Engineer: The target is DUF3077 domain-containing protein.

Target sequence: MSGVITHAYTPWLNVDVMSEQECRAALKDLLQEAFAKDQQLIELKIGSHKLNDMLVKLLDLFISENYSKLHAEMKPMAEYLQEQRAAKAARKVH

Starting binder: MSKKIKKKLQAFIVGLLTDKPFNADEVKDILRKNAGKGDEQYLEVFFALLDAYDSYIDKAEKIVSETFSDLEKS

Predicted starting complex, target first:
């Protein structure tokens, strides 16, 4: 989020009563926090982009009624979901 | 599958490609109604992908919303 990095101030800092050293320390902490949040957003964007690409691919096959290729593309994930469901059911019984 | 339903799904694809909001429940309903007999495990894959995508978008929106809230406090 570029808006966080471009702001010279944070609303809860009282710079009028802070020393230069205190201001520099607060700025460093805020920049570190902003960087961490930016990294989280980058990771989420990468993940959502991969899912977006997969959804587009599969929906296009579904629209084209190419069910043979659609099922072939989905088979590994369908097997993974079946394995996860079986594992969850086993844990729930315990 | 009807031409009307194909156009609805194509519009959803355009929305995905242009980062537009979408209604996952509407898409799931279309897929459920137009899937062939015996396709339930493959519908589950579609639903899992739609849910995962929504989850990533919701998490990103939460981070942005929290950042704006923090900036507005004074």
């Amino acid at each position: 989020m570029s808006g966080v990095i471009t702001h010279a101030y944070t609303p809860w800092l009282n710079v009028d009563v802070m020393s230069e050293q205190e201001c520099r320390a607060a700025l460093k902490d805020l920049l570190q926090e902003a960087f961490a949040k930016d990294q989280q957003l980058i990771e989420l964007k990468i993940g959502s982009h991969k899912l977006n690409d997969m959804l587009v691919k599969l929906l296009d096959l579904f629209i084209s009624e190419n069910y043979s290729k659609l099922h072939a593309e989905m088979k590994p994930m369908a097997e993974y979901l079946q394995e996860q469901r079986a594992a969850k059911a086993a844990r729930k019984v315990h | 599958m009807s031409k009307k339903i194909k156009k609805k799904l194509q519009a959803f694809i355009v929305g995905l490609l242009t980062d537009k909001p979408f209604n996952a429940d509407e898409v799931k309903d279309i897929l459920r109604k137009n899937a062939g007999k015996g396709d339930e495990q493959y519908l589950e894959v579609f639903f899992a992908l739609l849910d995962a995508y929504d989850s990533y978008i919701d998490k990103a929106e939460k981070i942005v919303s929290e950042t704006f809230s923090d900036l507005e406090k004074s």

Analyst: All structures and mutation effects here are computed predictions, not measurements.

Engineer: What happens with Y53W in the binder's third helix and E66S in its tail?

Analyst: The design ranks worse than the start. Binder Y53 rests against target S48, L51, N52 and L55 and hydrogen-bonds to N52. Tryptophan keeps only the packing on N52, suggesting that its larger ring fits poorly. Binder S66 gains a hydrogen bond to target K37, apparently too little to compensate.

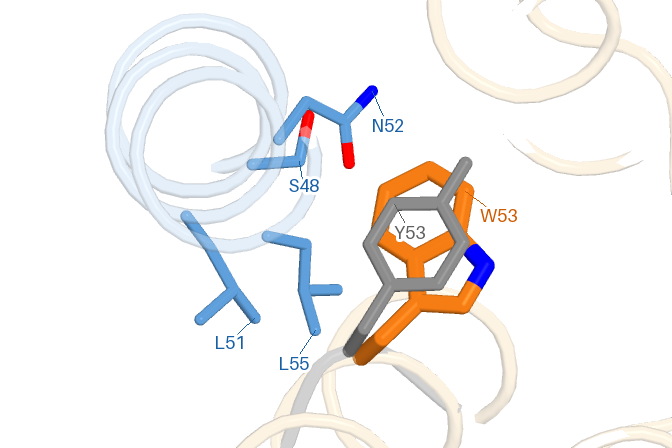
Y53W is shown with the old side chain in gray, the new one in orange, and target S48, L51, N52 and L55 in blue. These views use one predicted model apiece and draw its polar contacts as dashes; the discussion ignores those that don't recur across predictions.

Engineer: What about F12W in helix 1, N34F in helix 2 and D39G in the following loop?

Analyst: The predicted effect is strongly negative. Originally, binder N34 touches target F62 and binder D39 hydrogen-bonds to target H71. Glycine cannot make a side-chain bond, and the bulky new rings may crowd their neighbors, but the variant cannot be placed reliably, so the cause is uncertain.

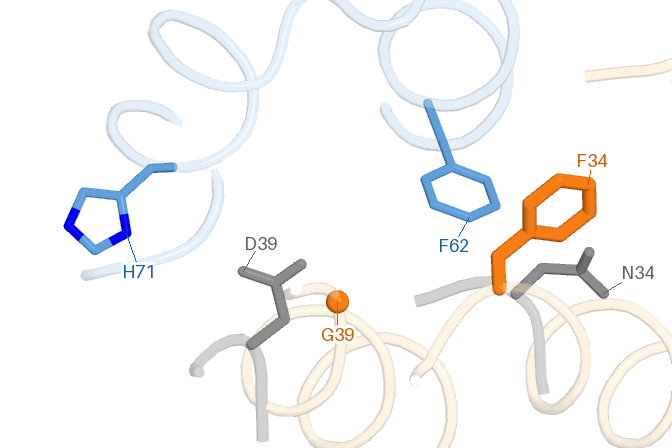
N34F and D39G appear with target F62 and H71.

Engineer: And changing the two ends, with M1T and S74A?

Analyst: The modelled interface deteriorates. Binder T1 keeps the backbone hydrogen bond to target E65 but loses methionine's packing on target F62 and I63, probably for lack of reach. Binder A74 only grazes target P11. Farther away, binder Y53 loses contact with target N52, for no evident reason.

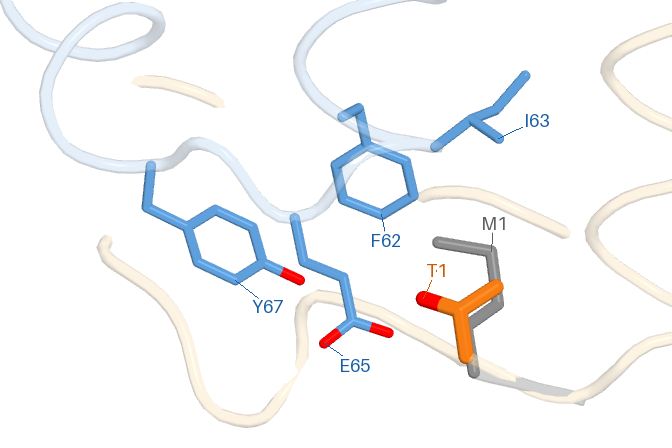
M1T is drawn beside target F62, I63, E65 and Y67.

Engineer: How do L31W, L50M, Y53L and L71Y fare together?

Analyst: They are disfavored by the calculation. Binder L53 retains much of tyrosine's packing but cannot hydrogen-bond to target N52, while M50 still meets target L55. In helix 2, W31 extends beyond target F62 to L59 and M74, yet binder F46 loses target L58, F62 and L70. The tryptophan may be displacing a well-seated ring.

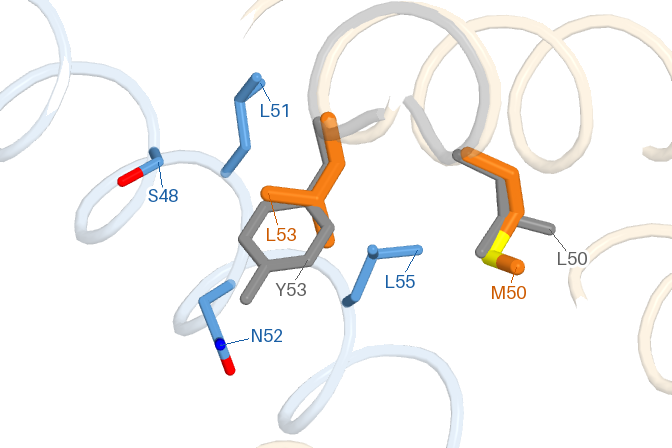
Y53L and L50M are shown against target S48, L51, N52 and L55.

Engineer: What do Y42S and F46D in helix 3 do, with L71V and K73N in the tail?

Analyst: This design ranks far worse, and its placement is unreliable. In the start, binder F46 sits among target L58, L59, F62, L70 and M74, while Y42 covers target H71, M74 and A78. Burying aspartate's charge in such hydrophobic surroundings is probably costly, and serine offers little packing surface.

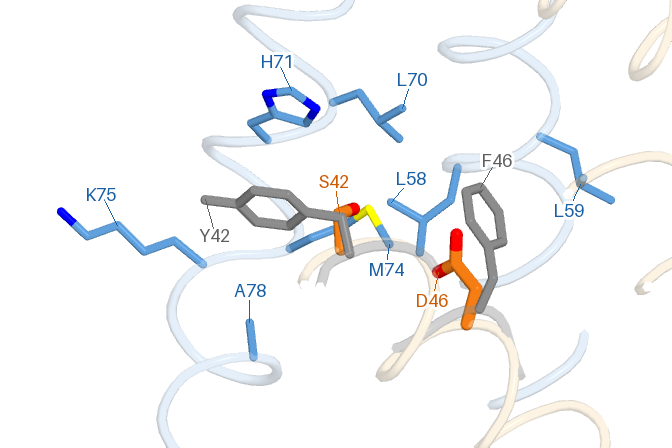
F46D and Y42S are overlaid on the earlier design's pose, near target L58, L59, L70, H71, M74 and A78.

Engineer: How about F12R, L50D, A60M and E72D?

Analyst: They are predicted to impair binding severely, leaving no trustworthy arrangement of the complex. Binder L50 normally lies against target L55, so a charge there is a plausible cause. Binder A60 only brushes target L41 and L44, and methionine's effect at that position cannot be separated from the rest.

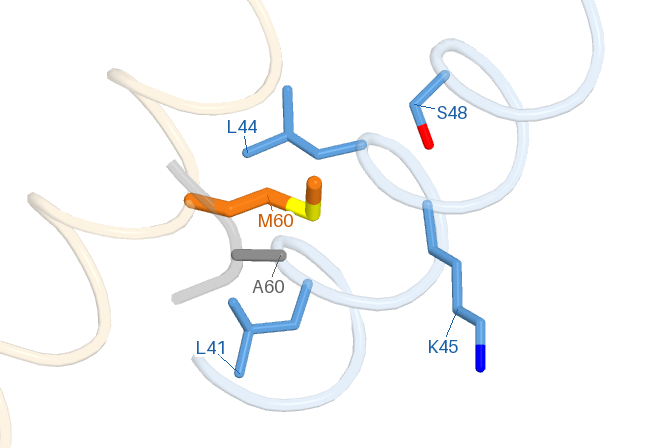
A60M appears with target L41, L44, K45 and S48.

Engineer: What follows from L49W and K59Q in helix 3, plus S74Y?

Analyst: The modelled interface deteriorates sharply. Binder L49 fits against target M54, L55 and M77. Tryptophan trades L55 for target L51 and L58, and binder F46 loses target L70. Binder Q59 still touches target L44, and Y74 gains target W12 and L13. Crowding around position 49 is possible, but the contacts do not explain so large a drop.

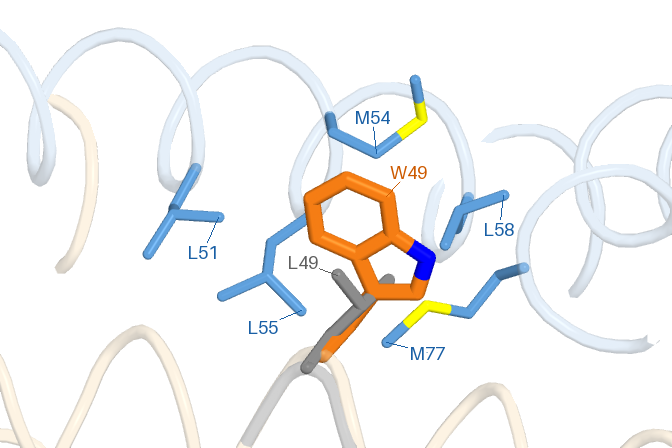
L49W is drawn among target L51, M54, L55, L58 and M77.

Engineer: And L16Y, E44W and Y56S?

Analyst: The calculation strongly disfavors them and gives no dependable pose. All replace interface residues: binder L16 contacts target N52 and V56, E44 forms a salt bridge with target R85, and Y56 lies along target L44, G47, S48 and L51. Added bulk at 16, lost charge at 44 or reduced packing at 56 could each contribute.

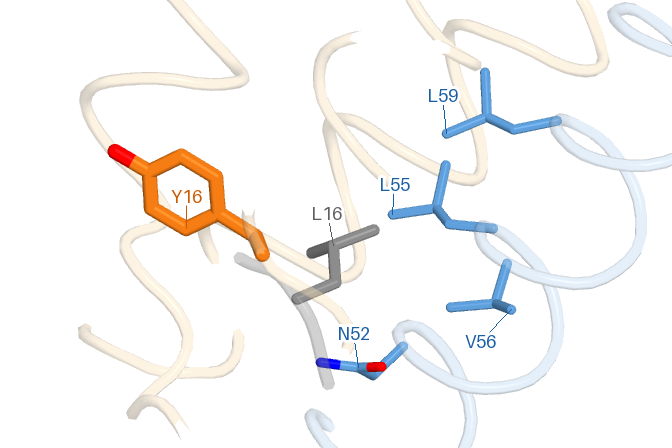
L16Y is superimposed on the earlier design's pose, beside target N52, L55, V56 and L59.

Engineer: What is the effect of L16V, D39F and V45P?

Analyst: The predicted effect is negative. Binder V16 keeps its packing but loses the backbone hydrogen bond to target N52. Binder F39 exchanges a hydrogen bond to target H71 for contact with target F62 and L70, which binder F46 loses. At 45, proline swaps target M77 for L81 and may distort helix 3. New salt bridges to target K37 and K45 do not rescue the design.

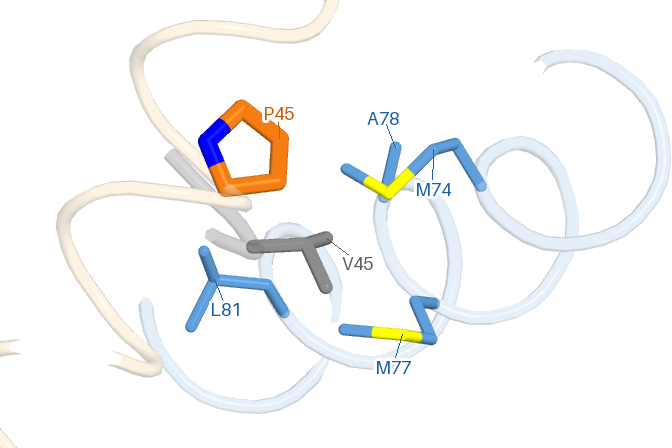
V45P is shown with target M74, M77, A78 and L81.

Engineer: How does a design with F46V, Y56F and K73M compare?

Analyst: It ranks far worse, with no reliable placement. Valine is hydrophobic but probably too short to fill binder F46's site around target L58, L59 and F62. Y56F removes only a hydroxyl and binder K73 has no stable target contact, making F46V the likeliest cause, though it is not isolated.

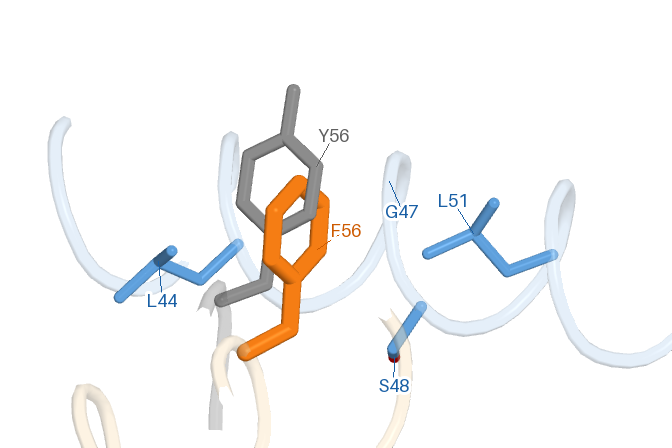
Y56F appears alongside target L44, G47, S48 and L51.

Engineer: What about I13V and L16Y in helix 1, with V64M in helix 3?

Analyst: Binding is predicted to suffer greatly, and the geometry is uncertain. Binder I13 originally meets target V56, L59 and D60, and V64 meets target L41. Both designs containing L16Y fare badly, hinting that tyrosine is too bulky beside target N52 and V56, although each carries other mutations.

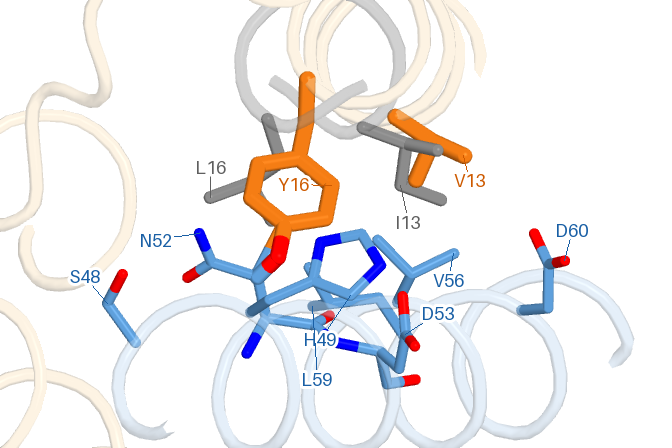
L16Y and I13V are laid onto the earlier design's pose, with target residues including N52, V56, L59 and D60.

Engineer: What happens with A60M and D70S?

Analyst: The modelled interface improves, making this the running best. Where alanine hardly reaches, binder M60 packs against target L41, L44 and K45, plausibly filling spare room with its flexible nonpolar chain. Binder S70 gives up aspartate's salt bridge to target K37. The earlier setback involving A60M therefore probably reflects its companion mutations.

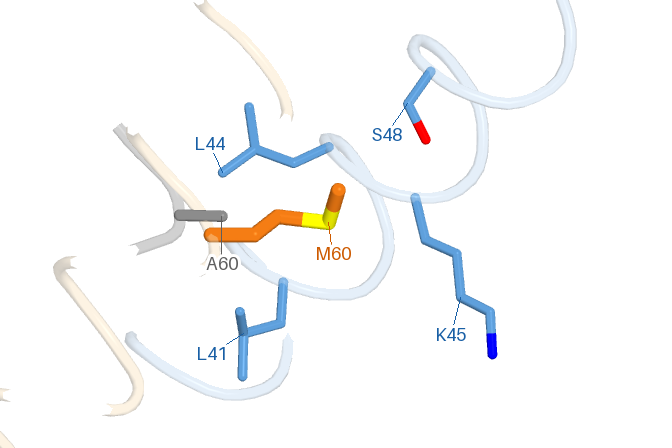
A60M is drawn next to target L41, L44, K45 and S48.

Engineer: On that background, what do R32K, Y42T, Y56I and E66S do?

Analyst: The design ranks better and becomes the running best. Binder T42 keeps contact with target M74 and hydrogen-bonds to target H71, where tyrosine only packed. Binder I56 retains target L44, G47 and S48 but loses L51. Binder S66 and T67 gain hydrogen bonds to target K37, while position 32 has no lasting contact. The added polar bonds may account for the gain.

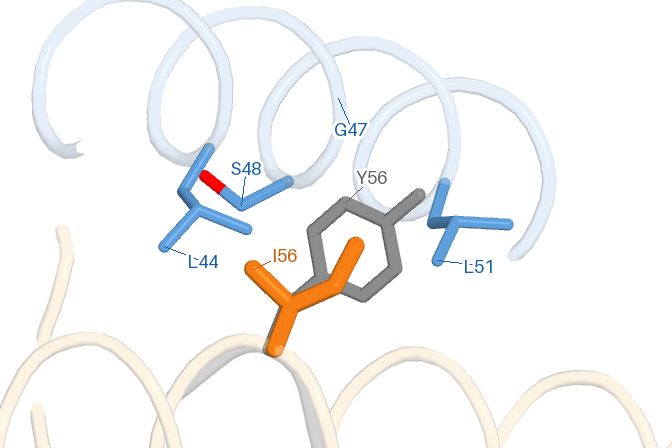
Y56I is shown beside target L44, G47, S48 and L51.

Engineer: And adding L17Q, N34A and I57P?

Analyst: The predicted effect is positive, so all three join the running best. Binder Q17 still touches target V56, A34 still touches target F62, and position 57 makes no steady contact. Elsewhere, binder I13 gains target I63, F68 gains target L30, and the S66 backbone bonds to target K37, while binder D39 and T67 lose their hydrogen bonds. Proline might redirect the end of helix 3, but the mutated residues' own contacts do not explain the gain.

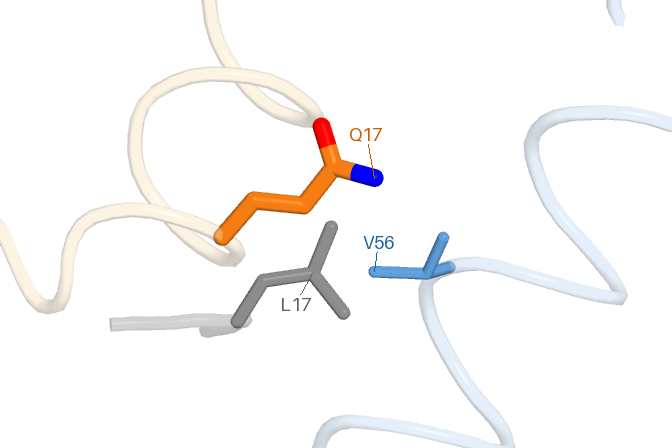
L17Q appears with target V56.

Engineer: What comes of L49M, Y53N, I56H and I63H, all in helix 3?

Analyst: They are strongly disfavored against the running best. Binder M49 broadens its packing, and N53 hydrogen-bonds to target S48 and N52 but loses target L55. Binder H56 loses hold of target L44 and S48, while H63 keeps target Q40 but loses K37 and L41. Polar replacements seem a poor match for this leucine-rich target face.

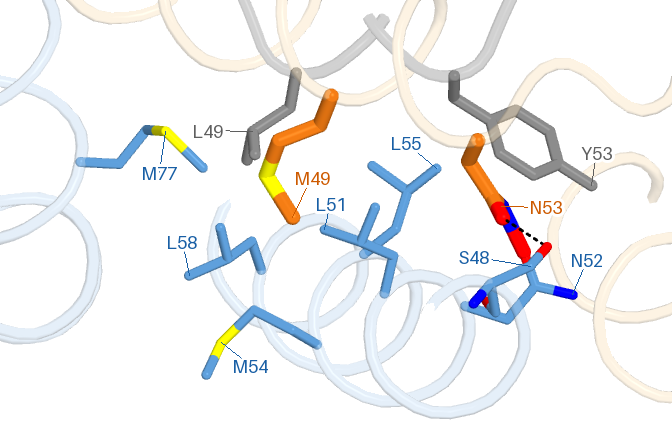
L49M and Y53N are drawn with target S48, L51, N52, M54, L55, L58 and M77.

Engineer: How about K3E, Q41V, M60I and F68Y?

Analyst: The ranking is essentially unchanged, and the running best stays. Binder Y68 covers target L30, E33, A34 and K37 just as phenylalanine does. Binder I60 keeps target L41 and L44 but loses K45, V41 only skims target A78, and position 3 stays off the interface. Preserving the main hydrophobic contacts may be enough.

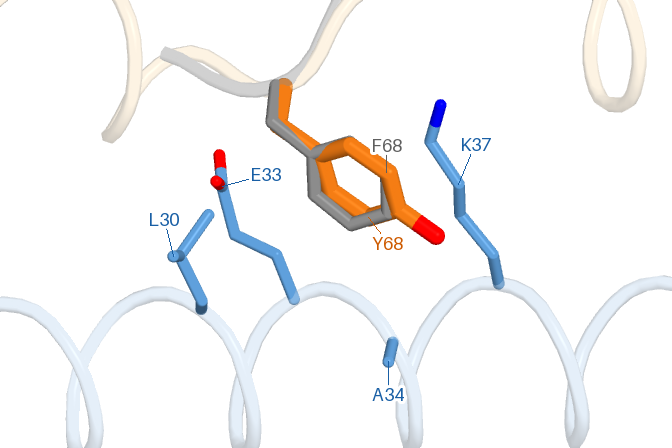
F68Y is shown against target L30, E33, A34 and K37.

Engineer: Which design is best overall?

Analyst: The one carrying L17Q, R32K, N34A, Y42T, Y56I, I57P, A60M, E66S and D70S. It ranks far better than the start, and its interface is predicted with confidence.

Final binder: MSKKIKKKLQAFIVGLQTDKPFNADEVKDILKKAAGKGDEQTLEVFFALLDAYDSIPDKMEKIVSSTFSSLEKS

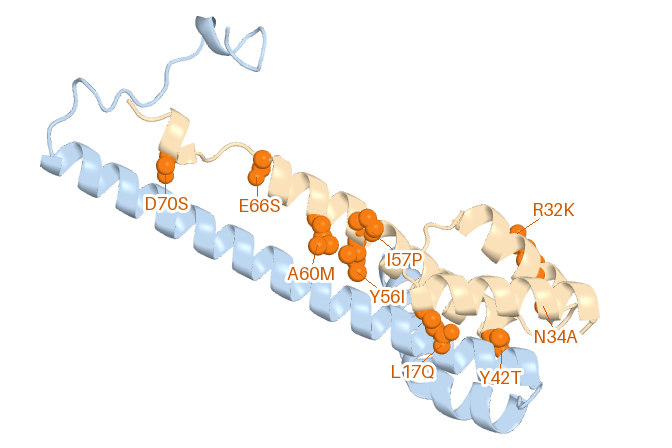
The final complex shows the target in pale blue and the binder in pale orange, with side chains that differ from the start as orange spheres.

Engineer: What does this target want from a binder?

Analyst: The predictions favor a long hydrophobic face with well-matched side-chain sizes, though grouped mutations make individual preferences tentative. On binder helix 3, that means phenylalanine at 46 against target L58, L59, F62 and M74, valine at 45, and leucines at 49 and 50 against target L55. Tyrosine at 53 combines packing with a hydrogen bond to target N52. Isoleucine suits 56 and 63, and methionine or isoleucine at 60 reaches target L41 and L44.

Binder M1, L9, I13 and L16 extend that face over target V56, L59, F62 and I63. At the edges, the favored designs have small hydroxyl side chains: T42 for target H71, S66 for target K37, and S69 and S70 for target E33. An aromatic ring at 68 covers target L30 and A34.

The predictions disfavor designs that put charge at binder 46 or 50, shrink 46, place larger rings at 16, 49 or 53, or make 56 and 63 polar. Extra contacts seem to help little when they displace the central packing.